Designing a minibinder against a bacterial antibiotic biosynthesis monooxygenase

An arginine flanked by lysines marked the binding site on this bacterial antibiotic biosynthesis monooxygenase, forming a positive patch beside the hydrophobic side chains of its strands. All structures and binding effects below were model predictions, and experiments might show something different.

The target sequence: MVFVIIRMKAIPGKRKELLQTFSSLIGSIRTDKGCNRCDVCQSTEDENKILLLEEWDSQENLNLHLKSGRFRVIRGATNLLQEPFKMMFLKAFHPAGLEEN

The starting 92-residue binder: MSEREREFERLRKEFAPEFREIAEAVAGSPELRRAFEEIVEEVLGVRFYGVISEDSDAEDIEDFFFVIAWVWGAAPASRVLDEVRREARRLQ

Here is the predicted structure of the unmutated complex.
């Protein structure tokens, strides 16, 4: 499993536009092959901090998402941000998953 | 909104300061960083790769705590926090 955390810090005054953009995208991202979950979360301590959380079944399916037109929209949202968004990738390997080798 | 999403929102409201505090401790201590990875694997029964690096800051680690809560729920996330806090006190 691969988890993606996309951290975005909205320019003050642009938070709602950023949230609307991602809220409209979540439904379609969830239908992509290999997407197990996709949620948008807003920080309770910093109203301009928004996380896009994604769970993918494989690196291959994640790579297809990263090249998609929907992800181009995410990259294009940079002009709504105080700084470039940060992506963190986390790979989890279940001990029971040893049988999947 | 799913049950996991509602539980995650409750966790954020109740424990956000604790996540921040512990994340800052982990970010400031190479020993606690190593222990943190071991604690996560023990509590969750999974192995992570590339979770924490020397370049990770406190905000990165805090966001990882939120992912734990998002994926596994509030109880496992709280156990990770408690174990990390205990280890931080031991190392002082």
């Amino acid at each position: 499993m691969v988890f993606v955390i996309i951290r975005m810090k909205a320019i003050p005054g642009k938070r709602k536009e950023l949230l609307q953009t991602f809220s409209s995208l979540i439904g379609s991202i969830r239908t992509d092959k290999g997407c197990n979950r996709c949620d948008v979360c807003q920080s309770t301590e910093d109203e301009n901090k928004i996380l896009l959380l994604e769970e993918w079944d494989s690196q291959e399916n994640l790579n297809l998402h990263l090249k998609s037109g929907r992800f181009r929209v995410i990259r294009g949202a940079t002009n709504l941000l105080q700084e470039p968004f940060k992506m963190m990738f986390l790979k989890a390997f279940h001990p029971a998953g040893l049988e999947e080798n | 909104m799913s049950e996991r999403e509602r539980e995650f929102e409750r966790l954020r409201k109740e424990f956000a300061p604790e996540f921040r505090e512990i994340a800052e401790a982990v970010a400031g201590s190479p020993e606690l960083r190593r222990a943190f990875e071991e604690i996560v694997e023990e509590v969750l029964g999974v192995r992570f790769y590339g979770v924490i690096s020397e370049d990770s800051d406190a905000e990165d680690i805090e966001d990882f705590f939120f992912v734990i809560a998002w994926v596994w729920g509030a109880a496992p996330a709280s156990r990770v926090l408690d174990e990390v806090r205990r280890e931080a006190r031991r190392l002082q």

The binder laid its first and third helices against the target and paired a short strand with the target's Lys91 and Phe93. Each mutant was made from the baseline, the best design up to that point, and compared with it.

The first mutant had tyrosine in place of the binder's Phe48, which touched the target's Ala92, and glutamine in place of Phe64, which touched the target's Leu90. With these changes, the binder was predicted to bind much as before, and the baseline stayed. Both new residues met Leu90, suggesting that this part of the interface tolerated some polarity.

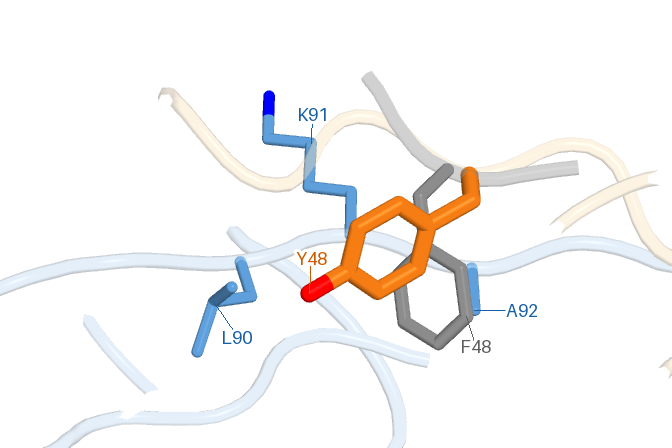
Tyrosine in place of Phe48 near the target's Leu90, Lys91 and Ala92, with the old side chain gray, the new one orange and target residues blue. Here and below, any dashes link polar atoms that lie close in one sampled model; the text follows the consensus of the predictions, so the two can differ.

Next came tyrosine in place of the binder's Pro17, which grazed the target's Glu45, and glutamate in place of Asp60, which formed salt bridges with the target's Arg7 and Lys86 and touched Met88. Per the model, binding fell steeply. No reliable complex emerged, leaving it unclear whether the longer acid or the replaced proline was responsible.

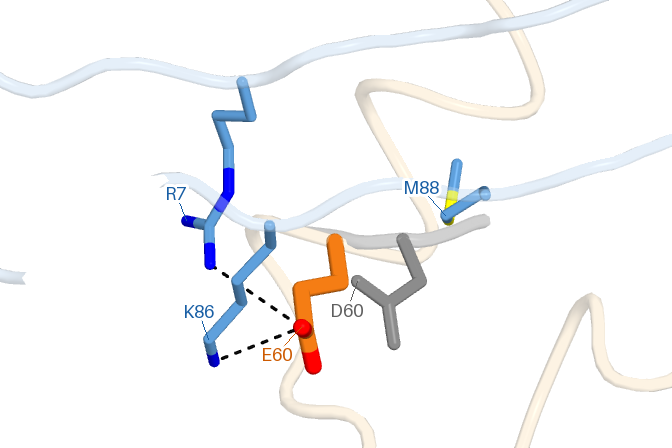
Glutamate in place of Asp60, with the target's Arg7, Lys86 and Met88.

Lysine was then put in place of the binder's Asp63, which paired with the target's Arg7 and Lys49 and touched Leu51, and valine in place of Phe64, beside the target's Leu90. This binder underperformed the baseline in the prediction. Val64 still reached Leu90, but Lys63 lost the salt bridges and lay against the target's Ile5, Met88 and Arg7. Repulsion from that arginine was a likely cost.

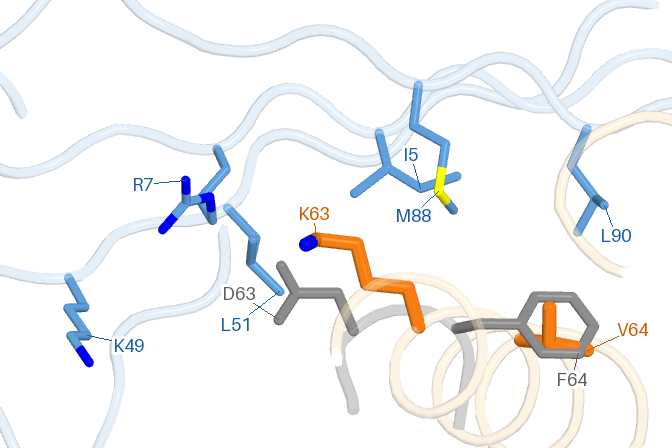
Lysine in place of Asp63 and valine in place of Phe64, with the target's Ile5, Arg7, Lys49, Leu51, Met88 and Leu90.

Another mutant had lysine in place of the binder's Ala16, at the fringe of the target's Glu45, and arginine in place of Glu59, which formed salt bridges with the target's Arg7, Lys9 and Lys49. Against the target, it was computed to perform far worse than the baseline. The model could not place it with confidence, plausibly because a positive side chain now occupied a position that had faced positive partners.

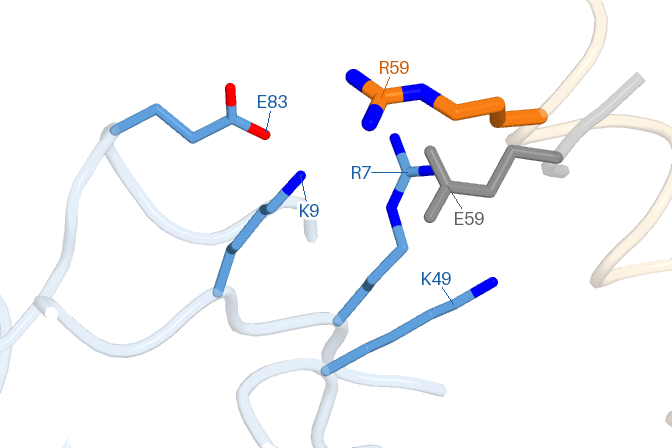
Arginine in place of Glu59, with the target's Arg7, Lys9, Lys49 and Glu83.

On the binder's first helix, valine went in place of Arg4, which lay against the target's like-charged Arg37, and lysine in place of Arg12, which touched the target's Ser43. With this pair, the binder was expected to bind less avidly. Its placement was uncertain, so contacts offered no explanation.

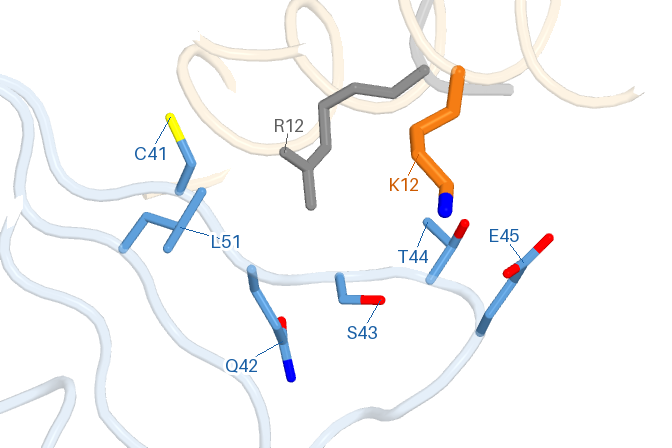
Lysine in place of Arg12, with the target's Cys41 through Glu45 and Leu51.

Glutamate was tried in place of the binder's Tyr49, which made a backbone hydrogen bond with the target's Lys91 and touched Phe93, along with tyrosine in place of Trp72, which had no lasting target contact. Modelled binding moved upward, and this mutant became the baseline. Glu49 kept the same contacts, Tyr72 found no steady partner, and the binder's Phe48 gained the target's Phe3. An acid near Lys91 may have helped, although no salt bridge appeared.

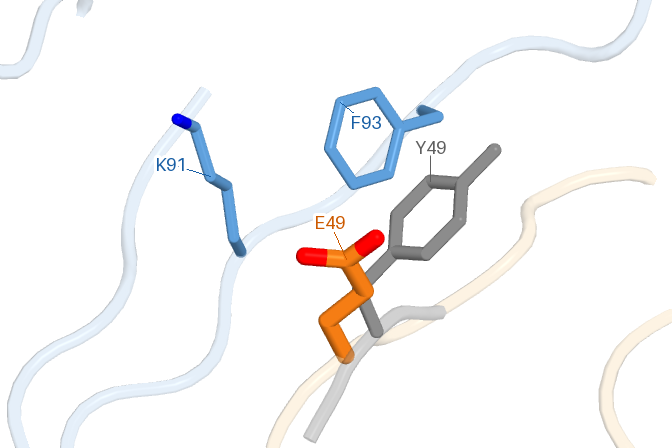
Glutamate in place of Tyr49, with the target's Lys91 and Phe93.

The following mutant had tryptophan in place of the binder's Arg47 and aspartate in place of Glu49, the residues whose backbones bonded to the target's Phe93 and Lys91. With both in place, it matched the baseline in the model and was not kept. Trp47 now rested on Phe93 while Asp49 let go of it. The backbone bonds survived, as might be expected of bonds that need no particular side chain.

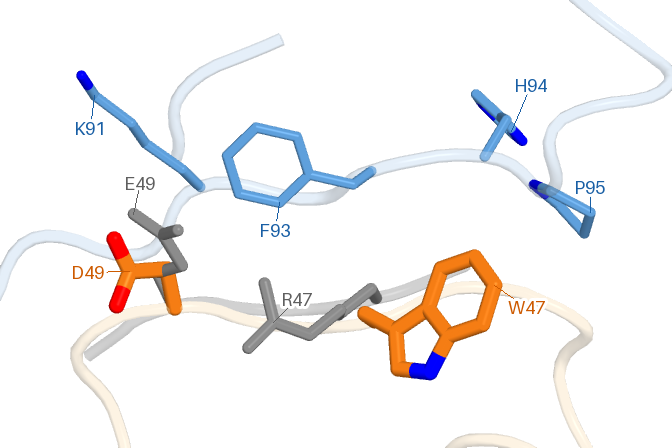
Tryptophan in place of Arg47 and aspartate in place of Glu49, with the target's Lys91, Phe93, His94 and Pro95.

Threonine in place of the binder's Arg4, next to the target's Arg37, was combined with histidine in place of Arg47, bonded to the target's Phe93. Predicted performance was on par with the baseline, which stayed. Thr4 scarcely reached Arg37, and His47 kept the backbone bond while leaning on Phe93. Neither binder arginine seemed essential.

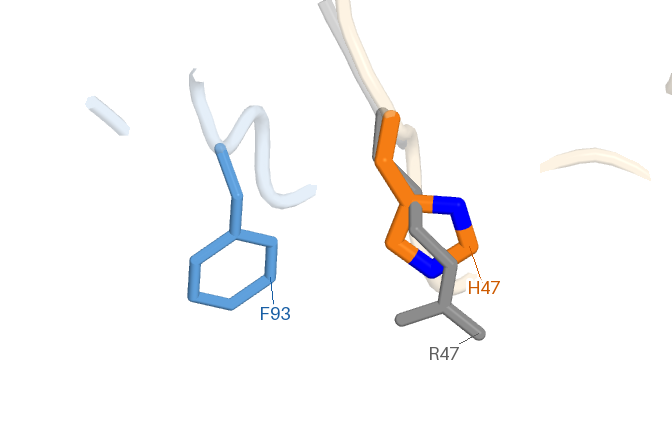
Histidine in place of Arg47, with the target's Phe93.

One mutant carried serine in place of the binder's Arg12, which skimmed the target's Gln42 to Thr44; tyrosine in place of Glu49, by the target's Lys91 and Phe93; and glutamate in place of Asp60, paired with the target's Arg7 and Lys86. It was predicted to bind less avidly. Ser12 only brushed Thr44, Tyr49 kept the strand contacts, and Glu60 held Lys86 but lost Arg7. That lost bridge and the removal of the acid at 49 were both plausible causes.

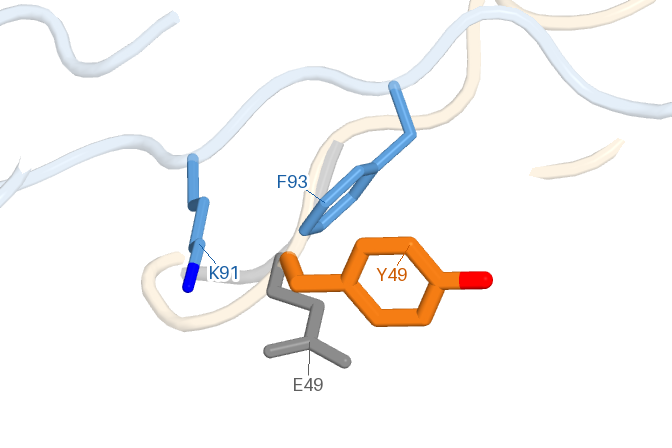
Tyrosine in place of Glu49, with the target's Lys91 and Phe93.

Histidine then went in place of the binder's Arg12, still only loosely near the target's Gln42 to Thr44, and valine in place of Phe48, which touched the target's Phe3 and Ala92. Per the model, binding rose, and both changes were carried forward. His12 settled against the target's Ser43 and hydrogen-bonded to the backbone and side chain of Thr44, while Val48 met Leu90 and Ala92. The compact polar ring may have suited that loop, and valine generally suits a strand.

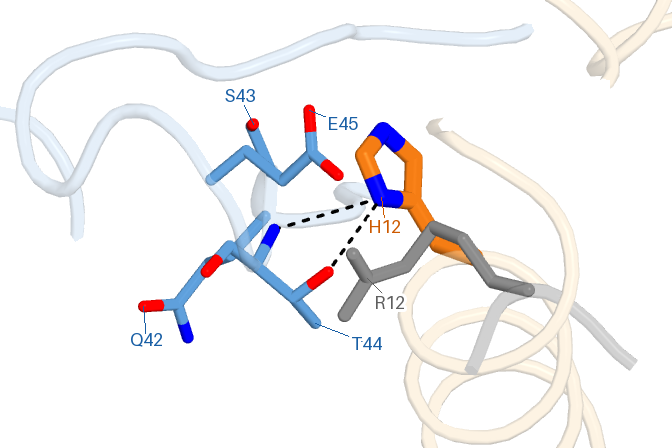
Histidine in place of Arg12, with the target's Gln42, Ser43, Thr44 and Glu45.

Lysine in place of the binder's Arg20, which paired with the target's Glu45, came with isoleucine in place of Glu59, the partner of the target's Arg7, Lys9 and Lys49. This binder fell far below the baseline in the prediction, with no dependable binding arrangement. Since Lys20 preserved its charge, the missing acid was the likelier cause, consistent with the earlier arginine at 59.

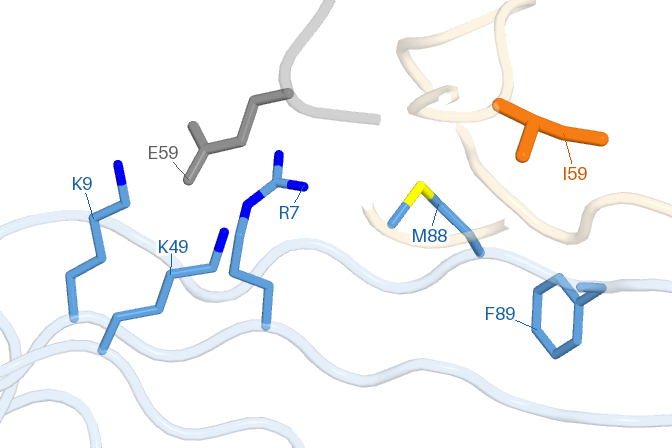
Isoleucine in place of Glu59, laid onto the earlier design's pose, with the target's Arg7, Lys9, Lys49, Met88 and Phe89.

Glutamate was put in place of the binder's Ala16, just within reach of the target's Glu45, and lysine in place of Arg47, which bonded to and touched the target's Phe93. The mutant's computed performance was worse than the baseline's. Lys47 retained those contacts, but Glu16 pressed against Glu45, and the binder's His12 lost its bond to the side chain of the target's Thr44. Crowding like charges probably disturbed the fit at this loop.

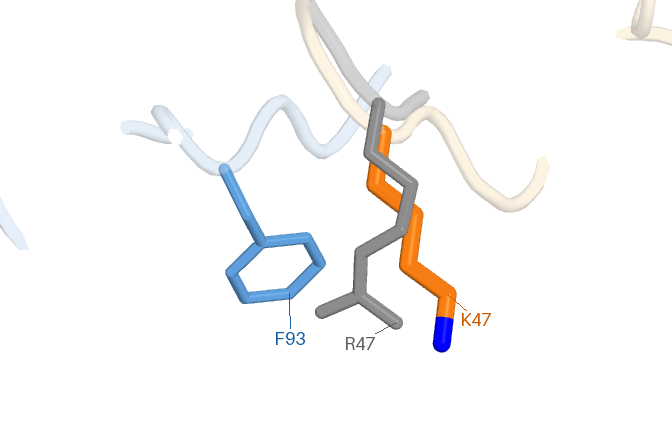
Lysine in place of Arg47, with the target's Phe93.

Next were threonine in place of the binder's Arg47, on the target's Phe93, and leucine in place of Val67, which touched the target's Ile5. Binding was expected to remain about as before, and neither change was kept. Thr47 preserved the strand pairing. Leu67 reached the target's Phe3 as well as Ile5, but the binder's Asp63 lost touch with the target's Leu51, perhaps offsetting the gain.

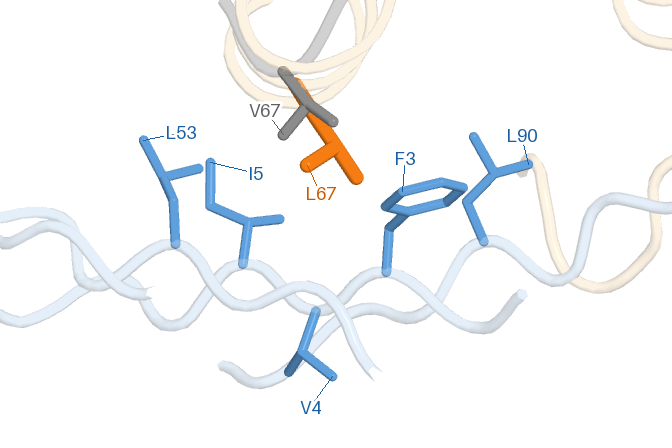
Leucine in place of Val67, with the target's Phe3, Val4, Ile5, Leu53 and Leu90.

Leucine in place of the binder's Glu49, beside the target's Lys91 and Phe93, was paired with histidine in place of Tyr72, which in this baseline touched the target's His94. Modelled binding moved downward. Leu49 kept the strand contacts, whereas His72 had no steady partner. The result again fitted a preference for an acid at 49, though losing the tyrosine could also have explained it.

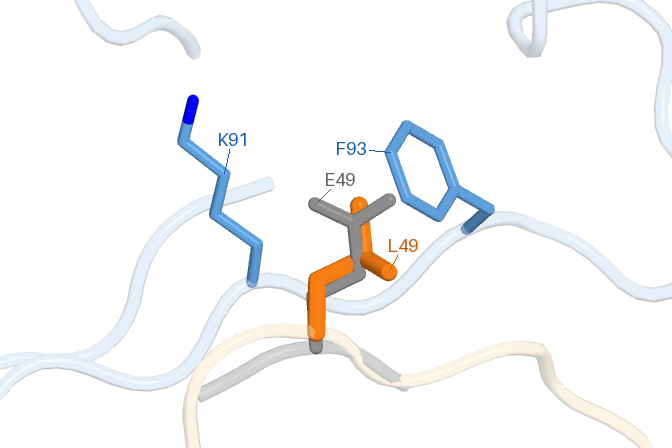
Leucine in place of Glu49, with the target's Lys91 and Phe93.

Arginine returned in place of the binder's His12, which hydrogen-bonded to the target's Thr44, together with leucine in place of Val67, against the target's Ile5. This binder matched the baseline in the prediction and was set aside. Arg12 touched the target's Ser43 without those hydrogen bonds, and Leu67 again added the target's Phe3. The tie cautioned against crediting histidine alone for the earlier gain.

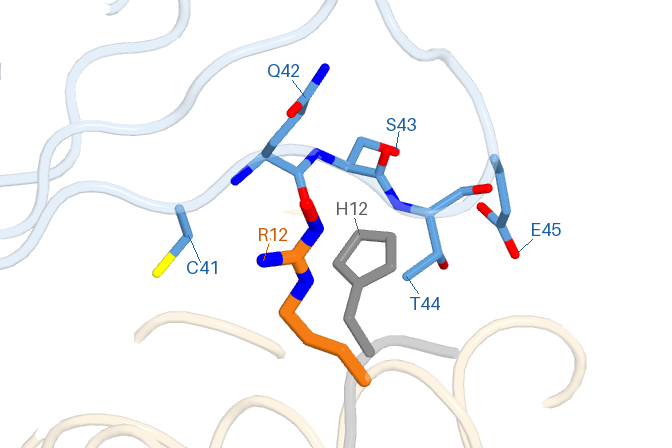
Arginine in place of His12, with the target's Cys41 through Glu45.

Leucine in place of the binder's Val67, on the target's Ile5, was also tried with alanine in place of Val71, on the target's Phe3. The mutant was computed to perform better and became the baseline. Leu67 spanned Phe3 and Ile5, Ala71 still touched Phe3, and the binder's Tyr72 joined them there. As leucine had brought no net gain in other pairings, the smaller neighbor a helical turn away may have made room for it.

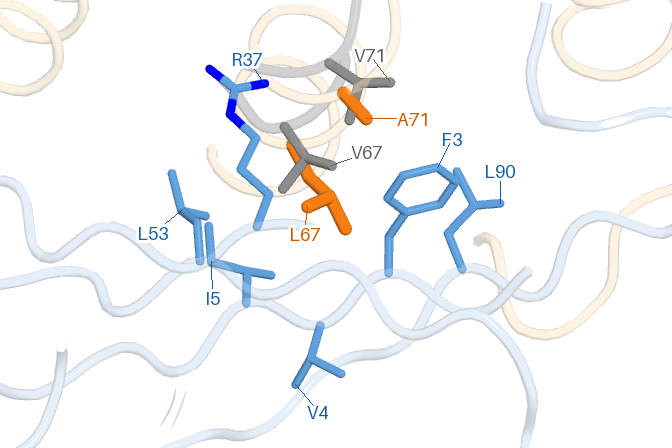
Leucine in place of Val67 and alanine in place of Val71, with the target's Phe3, Val4, Ile5, Arg37, Leu53 and Leu90.

Threonine went in place of the binder's Leu44, which had no regular target contact, and valine in place of Leu67, which touched the target's Phe3 and Ile5. The binder was predicted to bind less avidly. Val67 kept both partners and Thr44 gained none, but the binder's Phe64 slipped off the target's Leu90. Valine may have filled too little space beside Ala71, or threonine may have unsettled the binder's second helix.

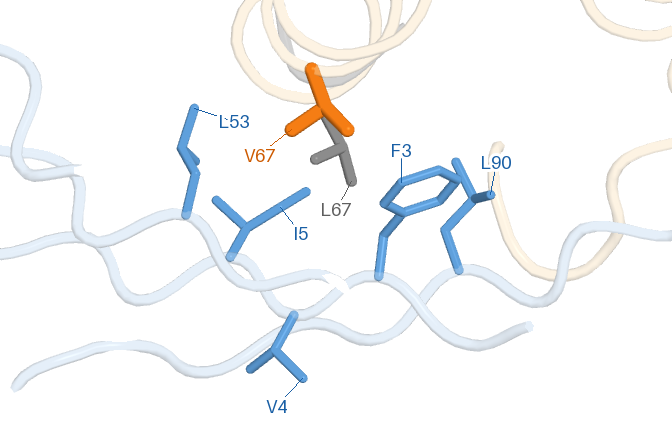
Valine in place of Leu67, with the target's Phe3, Val4, Ile5, Leu53 and Leu90.

A further mutant had methionine in place of the binder's Phe8, which touched the target's Cys41, Leu51 and Leu53; isoleucine in place of Val46, by the target's Phe93 and His94; and isoleucine in place of Phe64, on the target's Leu90. Per the model, binding rose, and all were kept. Met8 met the target's Asp39 and Cys41, Ile46 stayed by His94, and Ile64 shifted to Met88. The binder's Phe66 gained the target's Cys41 and Leu51, suggesting that the slimmer methionine allowed repacking, though no change was tested alone.

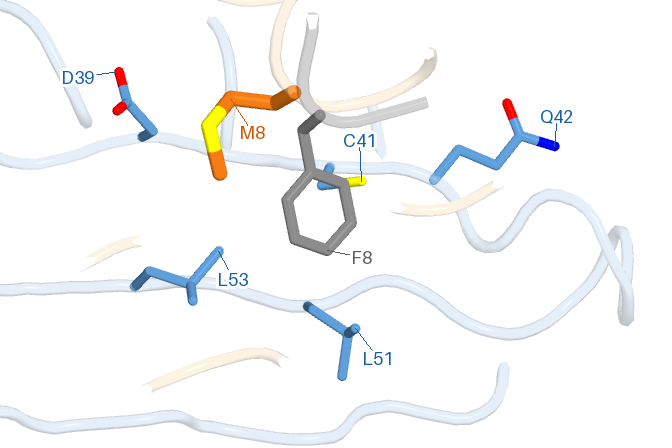
Methionine in place of Phe8, with the target's Asp39, Cys41, Gln42, Leu51 and Leu53.

That mutant was the best design overall, with a confidently modelled interface and predicted binding far better than that of the start.

Its sequence: MSEREREMERLHKEFAPEFREIAEAVAGSPELRRAFEEIVEEVLGIRVEGVISEDSDAEDIEDIFFLIAWAYGAAPASRVLDEVRREARRLQ

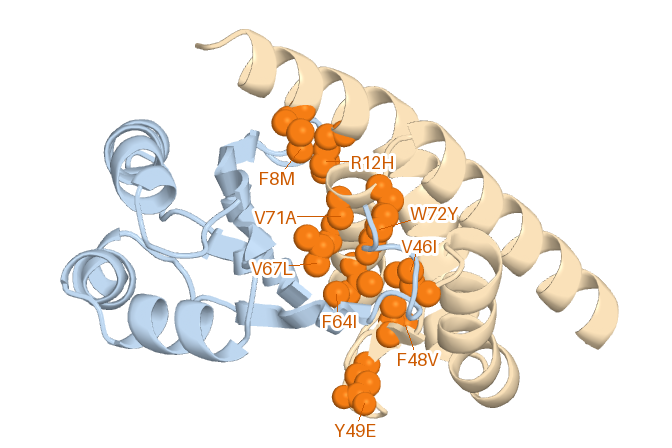
The whole final complex, with the target pale blue, the binder pale orange and side chains that differ from the start as orange spheres.

The predictions favored acids at binder positions 59, 60 and 63, facing the target's Arg7, Lys9, Lys49 and Lys86, with aspartate the safer choice at 60. They also favored hydrophobic side chains sized to fit together over the target's strands: Met8, Val48, Ile64 and Phe66, and Leu67 paired with Ala71 at the target's Phe3 and Ile5. The binder's Trp70, never varied, lay across the target's Arg37, Asp39 and Leu53 throughout.

Backbone pairing with the target's Lys91 and Phe93 allowed varied side chains at binder position 47, while the better designs had an acid at 49 and tyrosine at 72. At the target's Ser43 to Glu45 loop, they had His12, a small Ala16 and Arg20. The predictions argued against removing or reversing the charges facing the target's Arg7 and against an acid at binder position 16, although each of these lessons came from changes made in combination.